# Designing a minibinder against HupF

The target is the hydrogenase assembly protein HupF.

Target sequence: MCLGIPGRIVEIVDDSFDIAKVEVSGVKRNVSITLVRAEGIAPGDWVLVHVGFAMSKINEQEAMETQKALKLMGDPYTDELAMFHKSQIE

Starting binder: SPYDELAEEFLEFFRDFMEEYPDDKKMLRIYIRQARKFLKNVEKSPVSERNKEELRDALQYYEDRLDAQ

This is the structural model for those sequences.
């Protein structure tokens, strides 16, 4: 496991069910934002994503630092990216 | 619950990671910082009090250990 993978909120899919669409490296998936809703989530915000959950809200600098750290680790980055690509939330 | 499953999975991996990479202090501090952010969100969530307590205790233990190095 890792820090979660940085992704950018592209839209709020269903405000009533805490679902937002998040983009990671050109791939978009629906993600639960229940954990981070109190932080105020809007399109353009960055989050750390793991197994279909937004774990925390981060700023752009934190996203870049986390991305760099994940890429240096190699296999953990590849695993998180694959898990994001496989995640589906309705 | 899916929230408890997420918290339990995170805790297991966090402990494993902190024990496997004891000499990479920069990476460990990044993980601790992100774990603190996650815990803040968990405190406001439907996660059980038991899992909240386990997360708090683990974070405090590893943060103290890292700071003592």
């Amino acid at each position: 496991m890792c820090l979660g993978i940085p992704g950018r909120i592209v839209e709020i899919v269903d405000d009533s069910f805490d679902i937002a669409k998040v983009e990671v490296s050109g791939v978009k998936r629906n993600v639960s934002i229940t954990l981070v809703r109190a932080e105020g989530i809007a399109p353009g915000d960055w989050v750390l994503v793991h197994v279909g959950f937004a774990m925390s809200k981060i700023n752009e600098q934190e996203a870049m630092e986390t991305q760099k750290a994940l890429k240096l680790m190699g296999d953990p980055y590849t695993d998180e990216l694959a898990m994001f690509h496989k995640s589906q939330i309705e | 619950s899916p929230y408890d499953e997420l918290a339990e999975e995170f805790l297991e991996f966090f402990r494993d990671f902190m024990e496997e990479y004891p000499d990479d202090k920069k990476m460990l501090r990044i993980y601790i910082r992100q774990a603190r952010k996650f815990l803040k969100n968990v405190e406001k969530s439907p996660v059980s009090e038991r899992n909240k307590e386990e997360l708090r205790d683990a974070l405090q233990y590893y943060e103290d250990r890292l700071d003592a190095q």

Every structure and every effect on binding described here is a computed prediction, not a measurement.

## 1. What happens with Phe13 to Met and Phe38 to Lys?

Phe13, in the binder's first helix, lies against the target's Met1 and Cys2, while Phe38, in the second, meets target Met55. The pair is expected to hurt, so the starting design remains the parent, the best design so far. The mutant cannot be placed reliably on the target. A charge beside nonpolar Met55 may be costly, but neither mutation is tested alone.

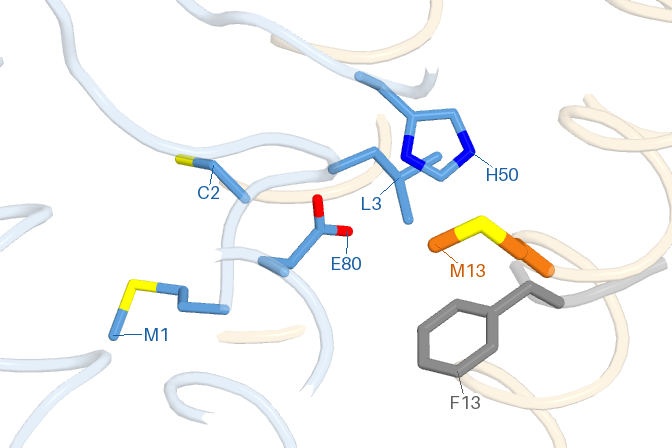
Phe13 to Met, with the old side chain gray, the new one orange, and target Met1, Cys2, Leu3, His50 and Glu80 blue. Dashes in these pictures mark polar contacts in a single prediction; the text follows the consensus of the predictions, so the two can differ.

## 2. What about Phe10 to Tyr and Phe13 to Glu?

In the first helix, Phe10 touches target Met55, and Phe13 touches target Met1 and Cys2. These mutations are expected to help, and both are carried forward. Tyr10 keeps Met55 and adds Cys2, while Glu13 keeps both neighbours and hydrogen-bonds to the Met1 backbone. Binder Leu6 also gains Met55, and binder Tyr31 gains Met1. This patch may suit side chains that combine packing surface with a polar tip.

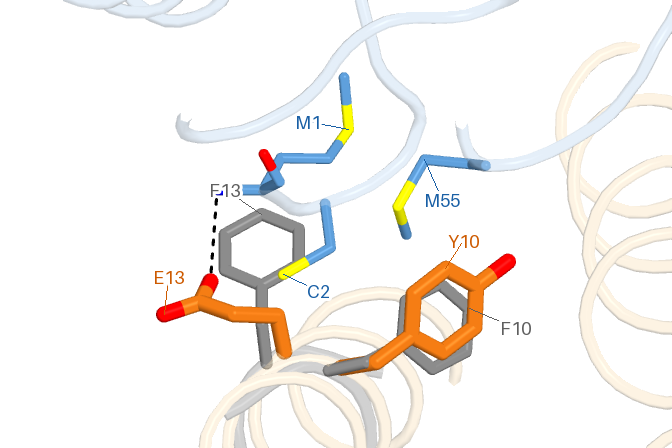
Phe10 to Tyr and Phe13 to Glu, with target Met1, Cys2 and Met55.

## 3. How do Met27 to Val and Ile30 to Tyr fare?

These second-helix residues face a target helix, Met27 at Ala69 and Met73, and Ile30 at Glu65. Changing them is expected to hurt, and the parent stays. Tyr30 makes new contacts, including hydrogen bonds to target Thr66 and the Glu62 backbone, but Val27 only grazes Met73, and binder Tyr31 loses target Met1. The lost packing may outweigh the gains.

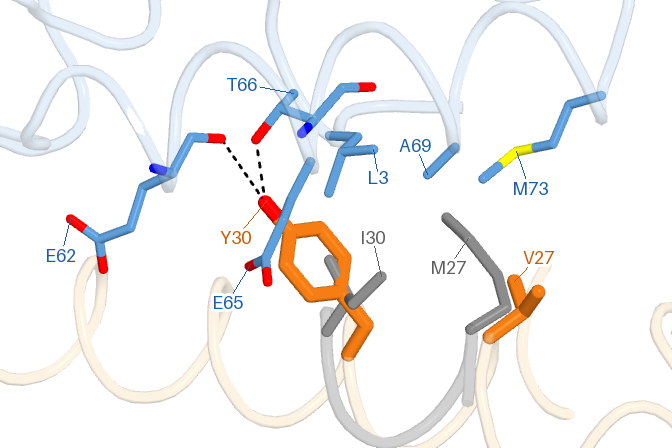
Met27 to Val and Ile30 to Tyr, with target Leu3, Glu62, Glu65, Thr66, Ala69 and Met73.

## 4. What follows from Leu6 to Tyr and Gln34 to Ile?

Leu6, in the first helix, rests on target Phe53 and Met55, and Gln34, in the second, on target Leu3 and Leu48. The combination is expected to hurt badly and is dropped. No dependable bound arrangement emerges. Tyrosine may be too bulky at position 6, or branched isoleucine may fit poorly where glutamine sat.

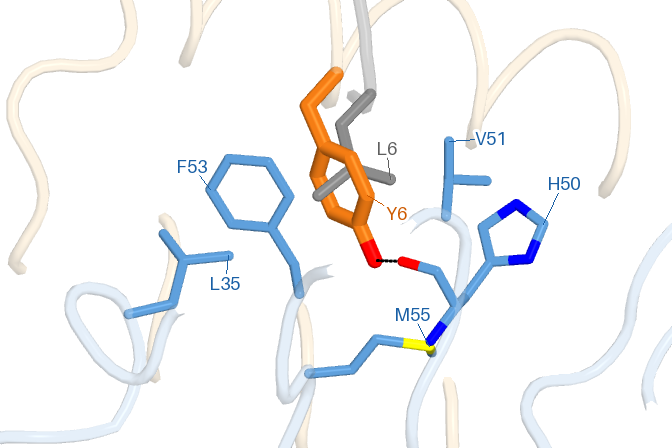
Leu6 to Tyr, with target Leu35, His50, Val51, Phe53 and Met55.

## 5. What do Tyr3 to Arg and Phe38 to Gly do?

Tyr3, early in the first helix, hydrogen-bonds to target Thr34 and contacts Leu35 and Phe53, while binder Phe38 meets target Met55. The mutations are expected to hurt severely, so the parent stands. The mutant's placement is uncertain, but removing two rings from a largely nonpolar surface is a plausible cause. Glycine may also weaken the helix.

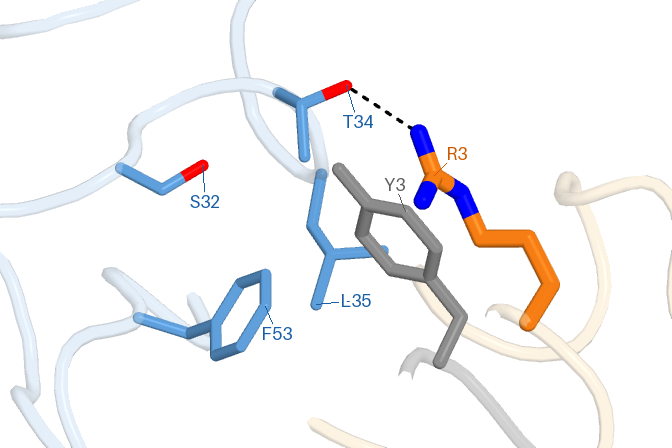
Tyr3 to Arg, with target Ser32, Thr34, Leu35 and Phe53.

## 6. How about Glu9 to Asp and Lys44 to His?

Glu9, in the first helix, only brushes target Cys2, His50 and Val51, as Lys44, in the second, does target Ala38. The pair is expected to make little difference and is not kept. Asp9 hydrogen-bonds to His50, His44 has no lasting contact, and binder Glu13 now sits near the like-charged target Glu80. These effects may be small or may cancel.

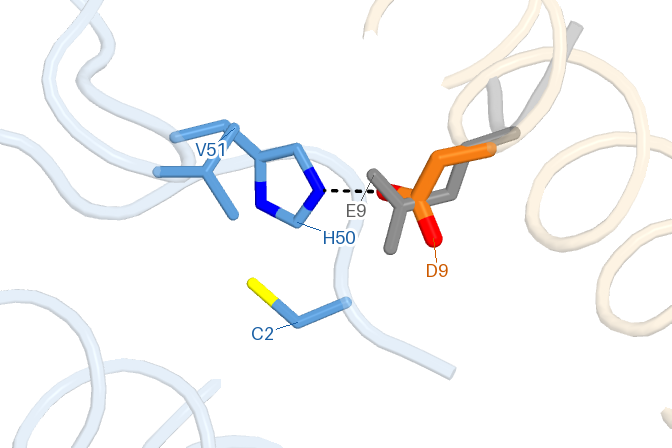
Glu9 to Asp, with target Cys2, His50 and Val51.

## 7. What comes of Tyr31 to Ala and Phe38 to Tyr?

In the second helix, Tyr31 contacts target Met1 and Leu3 and hydrogen-bonds to the Cys2 backbone, while Phe38 touches target Met55. The change is expected to help, and this mutant becomes the parent.

Tyr38 spans target Leu35 and Met55. Ala31 makes little contact, and binder Lys37 loses a hydrogen bond to the target's Lys57 backbone. However, binder Phe14 now reaches target Cys2, and binder Phe17 reaches Cys2 and Leu3. A small residue at position 31 may let the target's N-terminus settle against those rings, though either mutation could supply the benefit.

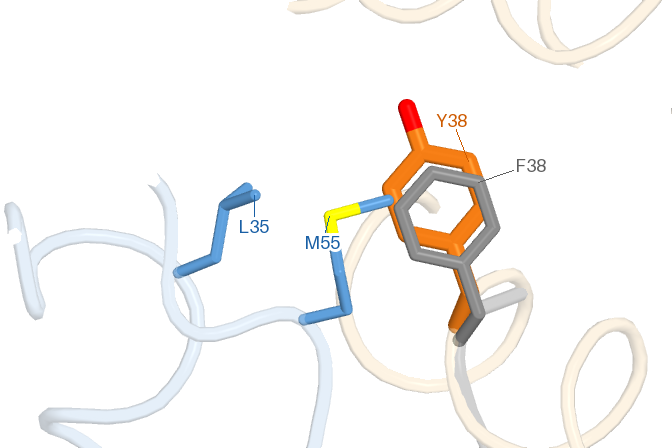
Phe38 to Tyr, with target Leu35 and Met55.

## 8. What does Leu6 to Ile do?

Binder Leu6 bridges target Phe53 and Met55. Its isomer is expected to hurt, so leucine stays. Ile6 retains only Phe53, and binder Tyr3 loses its hydrogen bond to target Thr34. Branching closer to the backbone probably leaves the side chain unable to reach Met55.

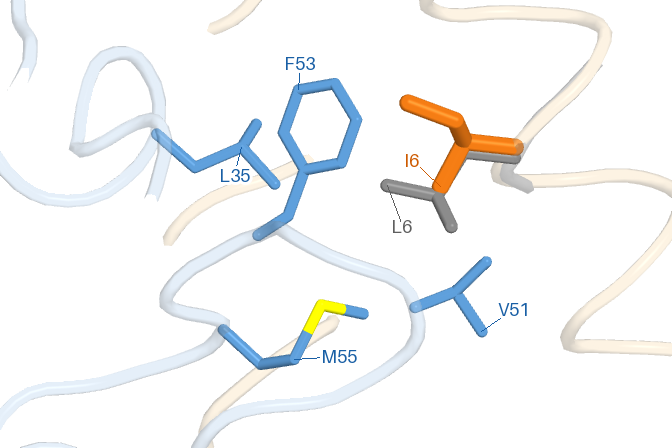
Leu6 to Ile, with target Leu35, Val51, Phe53 and Met55.

## 9. What happens with Ile30 to Trp and Ala31 to Tyr?

Binder Ile30 now lightly touches target Leu3 and Ala69, and binder Ala31 skims target Cys2 and Leu3. Together the mutations are expected to hurt greatly, and neither is kept. Trp30 meets target Leu3, Thr66 and Ala69, and Tyr31 meets Leu3. Yet binder Phe14 and Phe17 lose Cys2, and binder Glu13 loses the hydrogen bond it makes to target His50 in the parent. The two large rings may crowd the target away from the first helix.

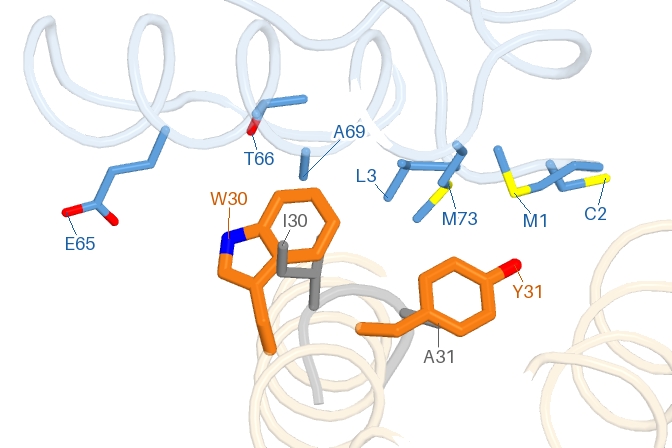
Ile30 to Trp and Ala31 to Tyr, with target residues including Cys2, Leu3, Thr66 and Ala69.

## 10. How do Tyr10 to Ala and Glu13 to Asp fare?

Binder Tyr10 covers target Cys2 and Met55, while binder Glu13 touches target Met1 and Cys2 and hydrogen-bonds to His50. Shortening both is expected to hurt badly, leaving the parent in place. Ala10 hardly reaches the target. Asp13 keeps the His50 bond but loses its packing and lies near the like-charged target Glu80. Binder Gln34 also trades target Leu3 and Gly4 for Thr66. Poorer coverage of the target's N-terminus is a likely cause.

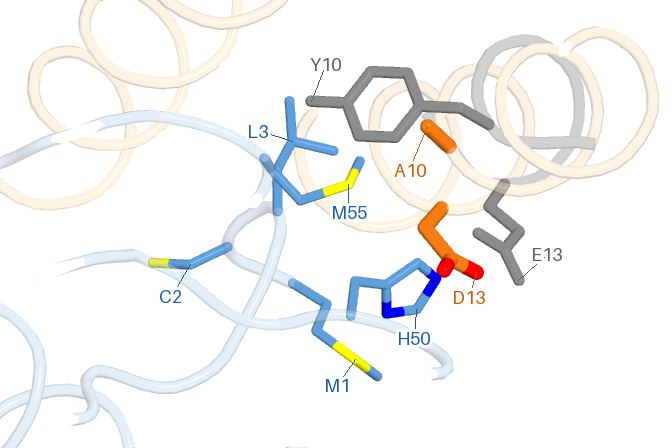
Tyr10 to Ala and Glu13 to Asp, with target Met1, Cys2, Leu3, His50 and Met55.

## 11. What about Glu13 to Asn and Lys37 to Asn?

Binder Glu13 contacts target Met1, Cys2 and His50. Lys37, in the second helix, lies along target Ser56 and Ile58 and forms a salt bridge with Glu62. The pair is expected to hurt and is set aside. Asn13 keeps Met1 and Cys2, but His50 bonds to binder Glu9 instead, and Asn37 only grazes Ser56 and Glu62. Losing lysine's reach and charge may explain part of the cost.

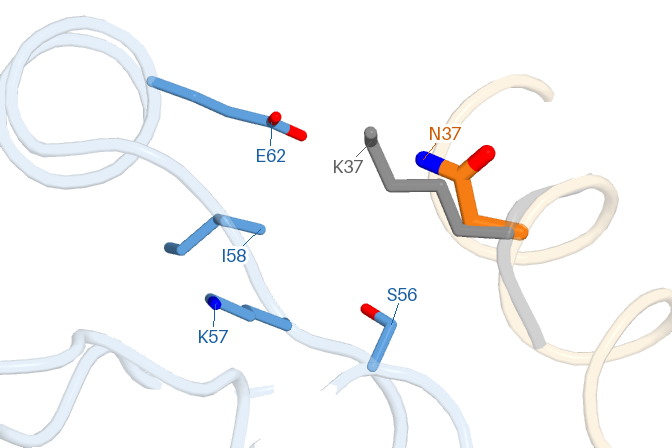
Lys37 to Asn, with target Ser56, Lys57, Ile58 and Glu62.

## 12. What follows from Leu6 to Val and Tyr21 to Asp?

Binder Leu6 touches target Phe53 and Met55, and Tyr21, at the far end of the first helix, touches target Met73. These mutations are expected to hurt, so the parent is unchanged. Val6 loses Met55 as isoleucine did, and the bond from binder Tyr3 to target Thr34 again disappears. Asp21 makes no stable contact. Less nonpolar packing on either methionine could be responsible.

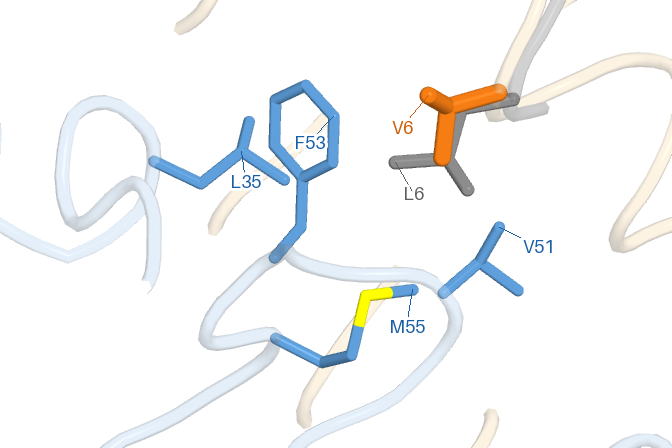
Leu6 to Val, with target Leu35, Val51, Phe53 and Met55.

## 13. What does Tyr3 to Leu do?

In this parent, Tyr3 sits against target Thr34 and Leu35 and hydrogen-bonds to Thr34. Leucine is expected to help and is carried forward. It gives up Thr34 and nestles against target Leu35 and Phe53, suggesting that nonpolar fit matters more here than the hydrogen bond.

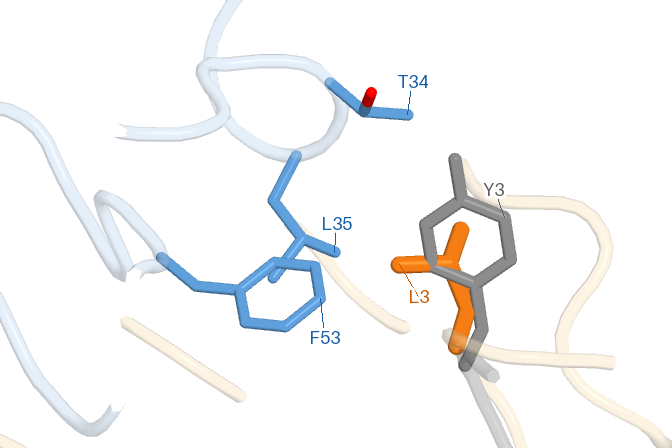
Tyr3 to Leu, with target Thr34, Leu35 and Phe53.

## 14. How about Pro22 to Ala and Val42 to Ala?

Neither Pro22, in the binder's loop, nor Val42, in its second helix, touches the target consistently. The two alanines are expected to help, and both join the parent. Ala22 still has no regular contact, and Ala42 merely brushes target Leu35, so the contacts do not explain the gain.

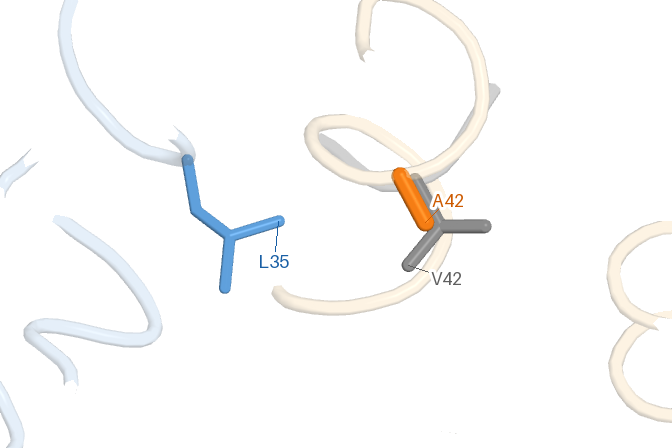
Val42 to Ala, with target Leu35.

## 15. What comes of Phe14 to Asp?

Phe14, in the first helix, rests against target Cys2. This mutation is expected to hurt severely and is discarded. Asp14 has no lasting contact, and a new one between binder Met27 and target Leu72 does not compensate. A short, charged side chain probably leaves a gap beside Cys2 and may disturb the binder's own core.

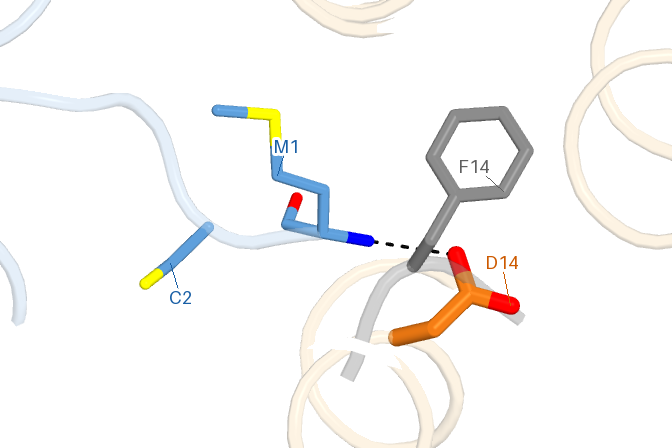
Phe14 to Asp, with target Met1 and Cys2.

## 16. What happens with Tyr10 to Met and Tyr21 to Met?

Binder Tyr10 contacts target Cys2 and Met55, and binder Tyr21 contacts target Met73. Replacing both is expected to hurt, so the tyrosines stay. Met10 keeps Met55 but swaps Cys2 for target His50, while Met21 scarcely reaches Met73. Binder Phe14 loses Cys2 too, and binder Arg33 loses its salt bridge to target Glu65. Flexible chains may fill these sites less well than flat rings.

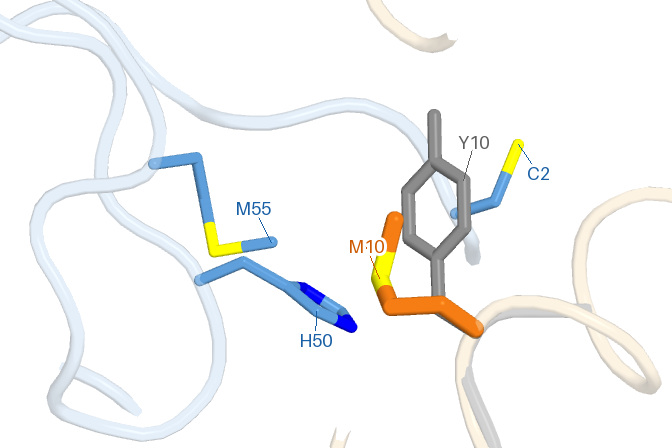
Tyr10 to Met, with target Cys2, His50 and Met55.

## Which design comes out best?

Mutant 14 is the best overall and is predicted to bind far better than the start. It carries Tyr3 to Leu, Phe10 to Tyr, Phe13 to Glu, Pro22 to Ala, Tyr31 to Ala, Phe38 to Tyr and Val42 to Ala.

Final binder: SPLDELAEEYLEEFRDFMEEYADDKKMLRIAIRQARKYLKNAEKSPVSERNKEELRDALQYYEDRLDAQ

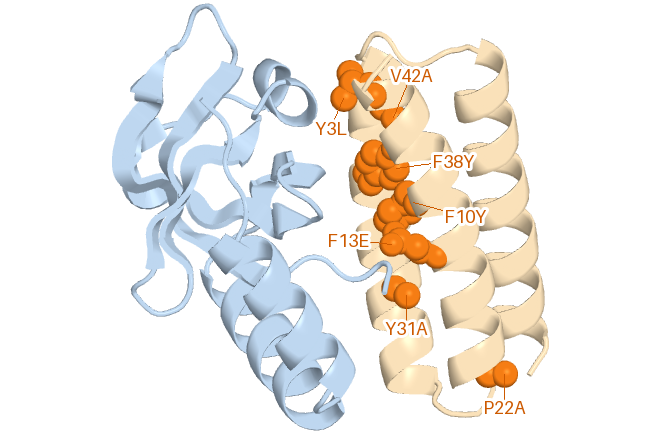
The final complex, with the target pale blue, the binder pale orange and side chains that differ from the start as orange spheres.

## What does HupF want from a binder?

The predictions favor close packing over target Leu35, Phe53 and Met55, with leucines at binder positions 3 and 6 and tyrosines at 10 and 38. Around the target's N-terminus, they favor aromatic rings at binder positions 10, 14 and 17, a glutamate at 13 that also reaches target His50, and a small residue at 31.

Binder Tyr21 and Met27 cover target Met73. Binder Arg33 and Lys37 pair with target Glu65 and Glu62, while binder Gln34 and Asn41 hydrogen-bond to the target's backbone. Only positions 3, 6 and 14 are tested singly, so the other preferences are less certain.

The predictions weigh against charges at nonpolar sites, isoleucine or valine at position 6, shortened side chains at 10, 13, 27 and 37, and bulky rings at both 30 and 31. They generally favor preserving the packing around target Cys2 and Met55 over adding contacts elsewhere.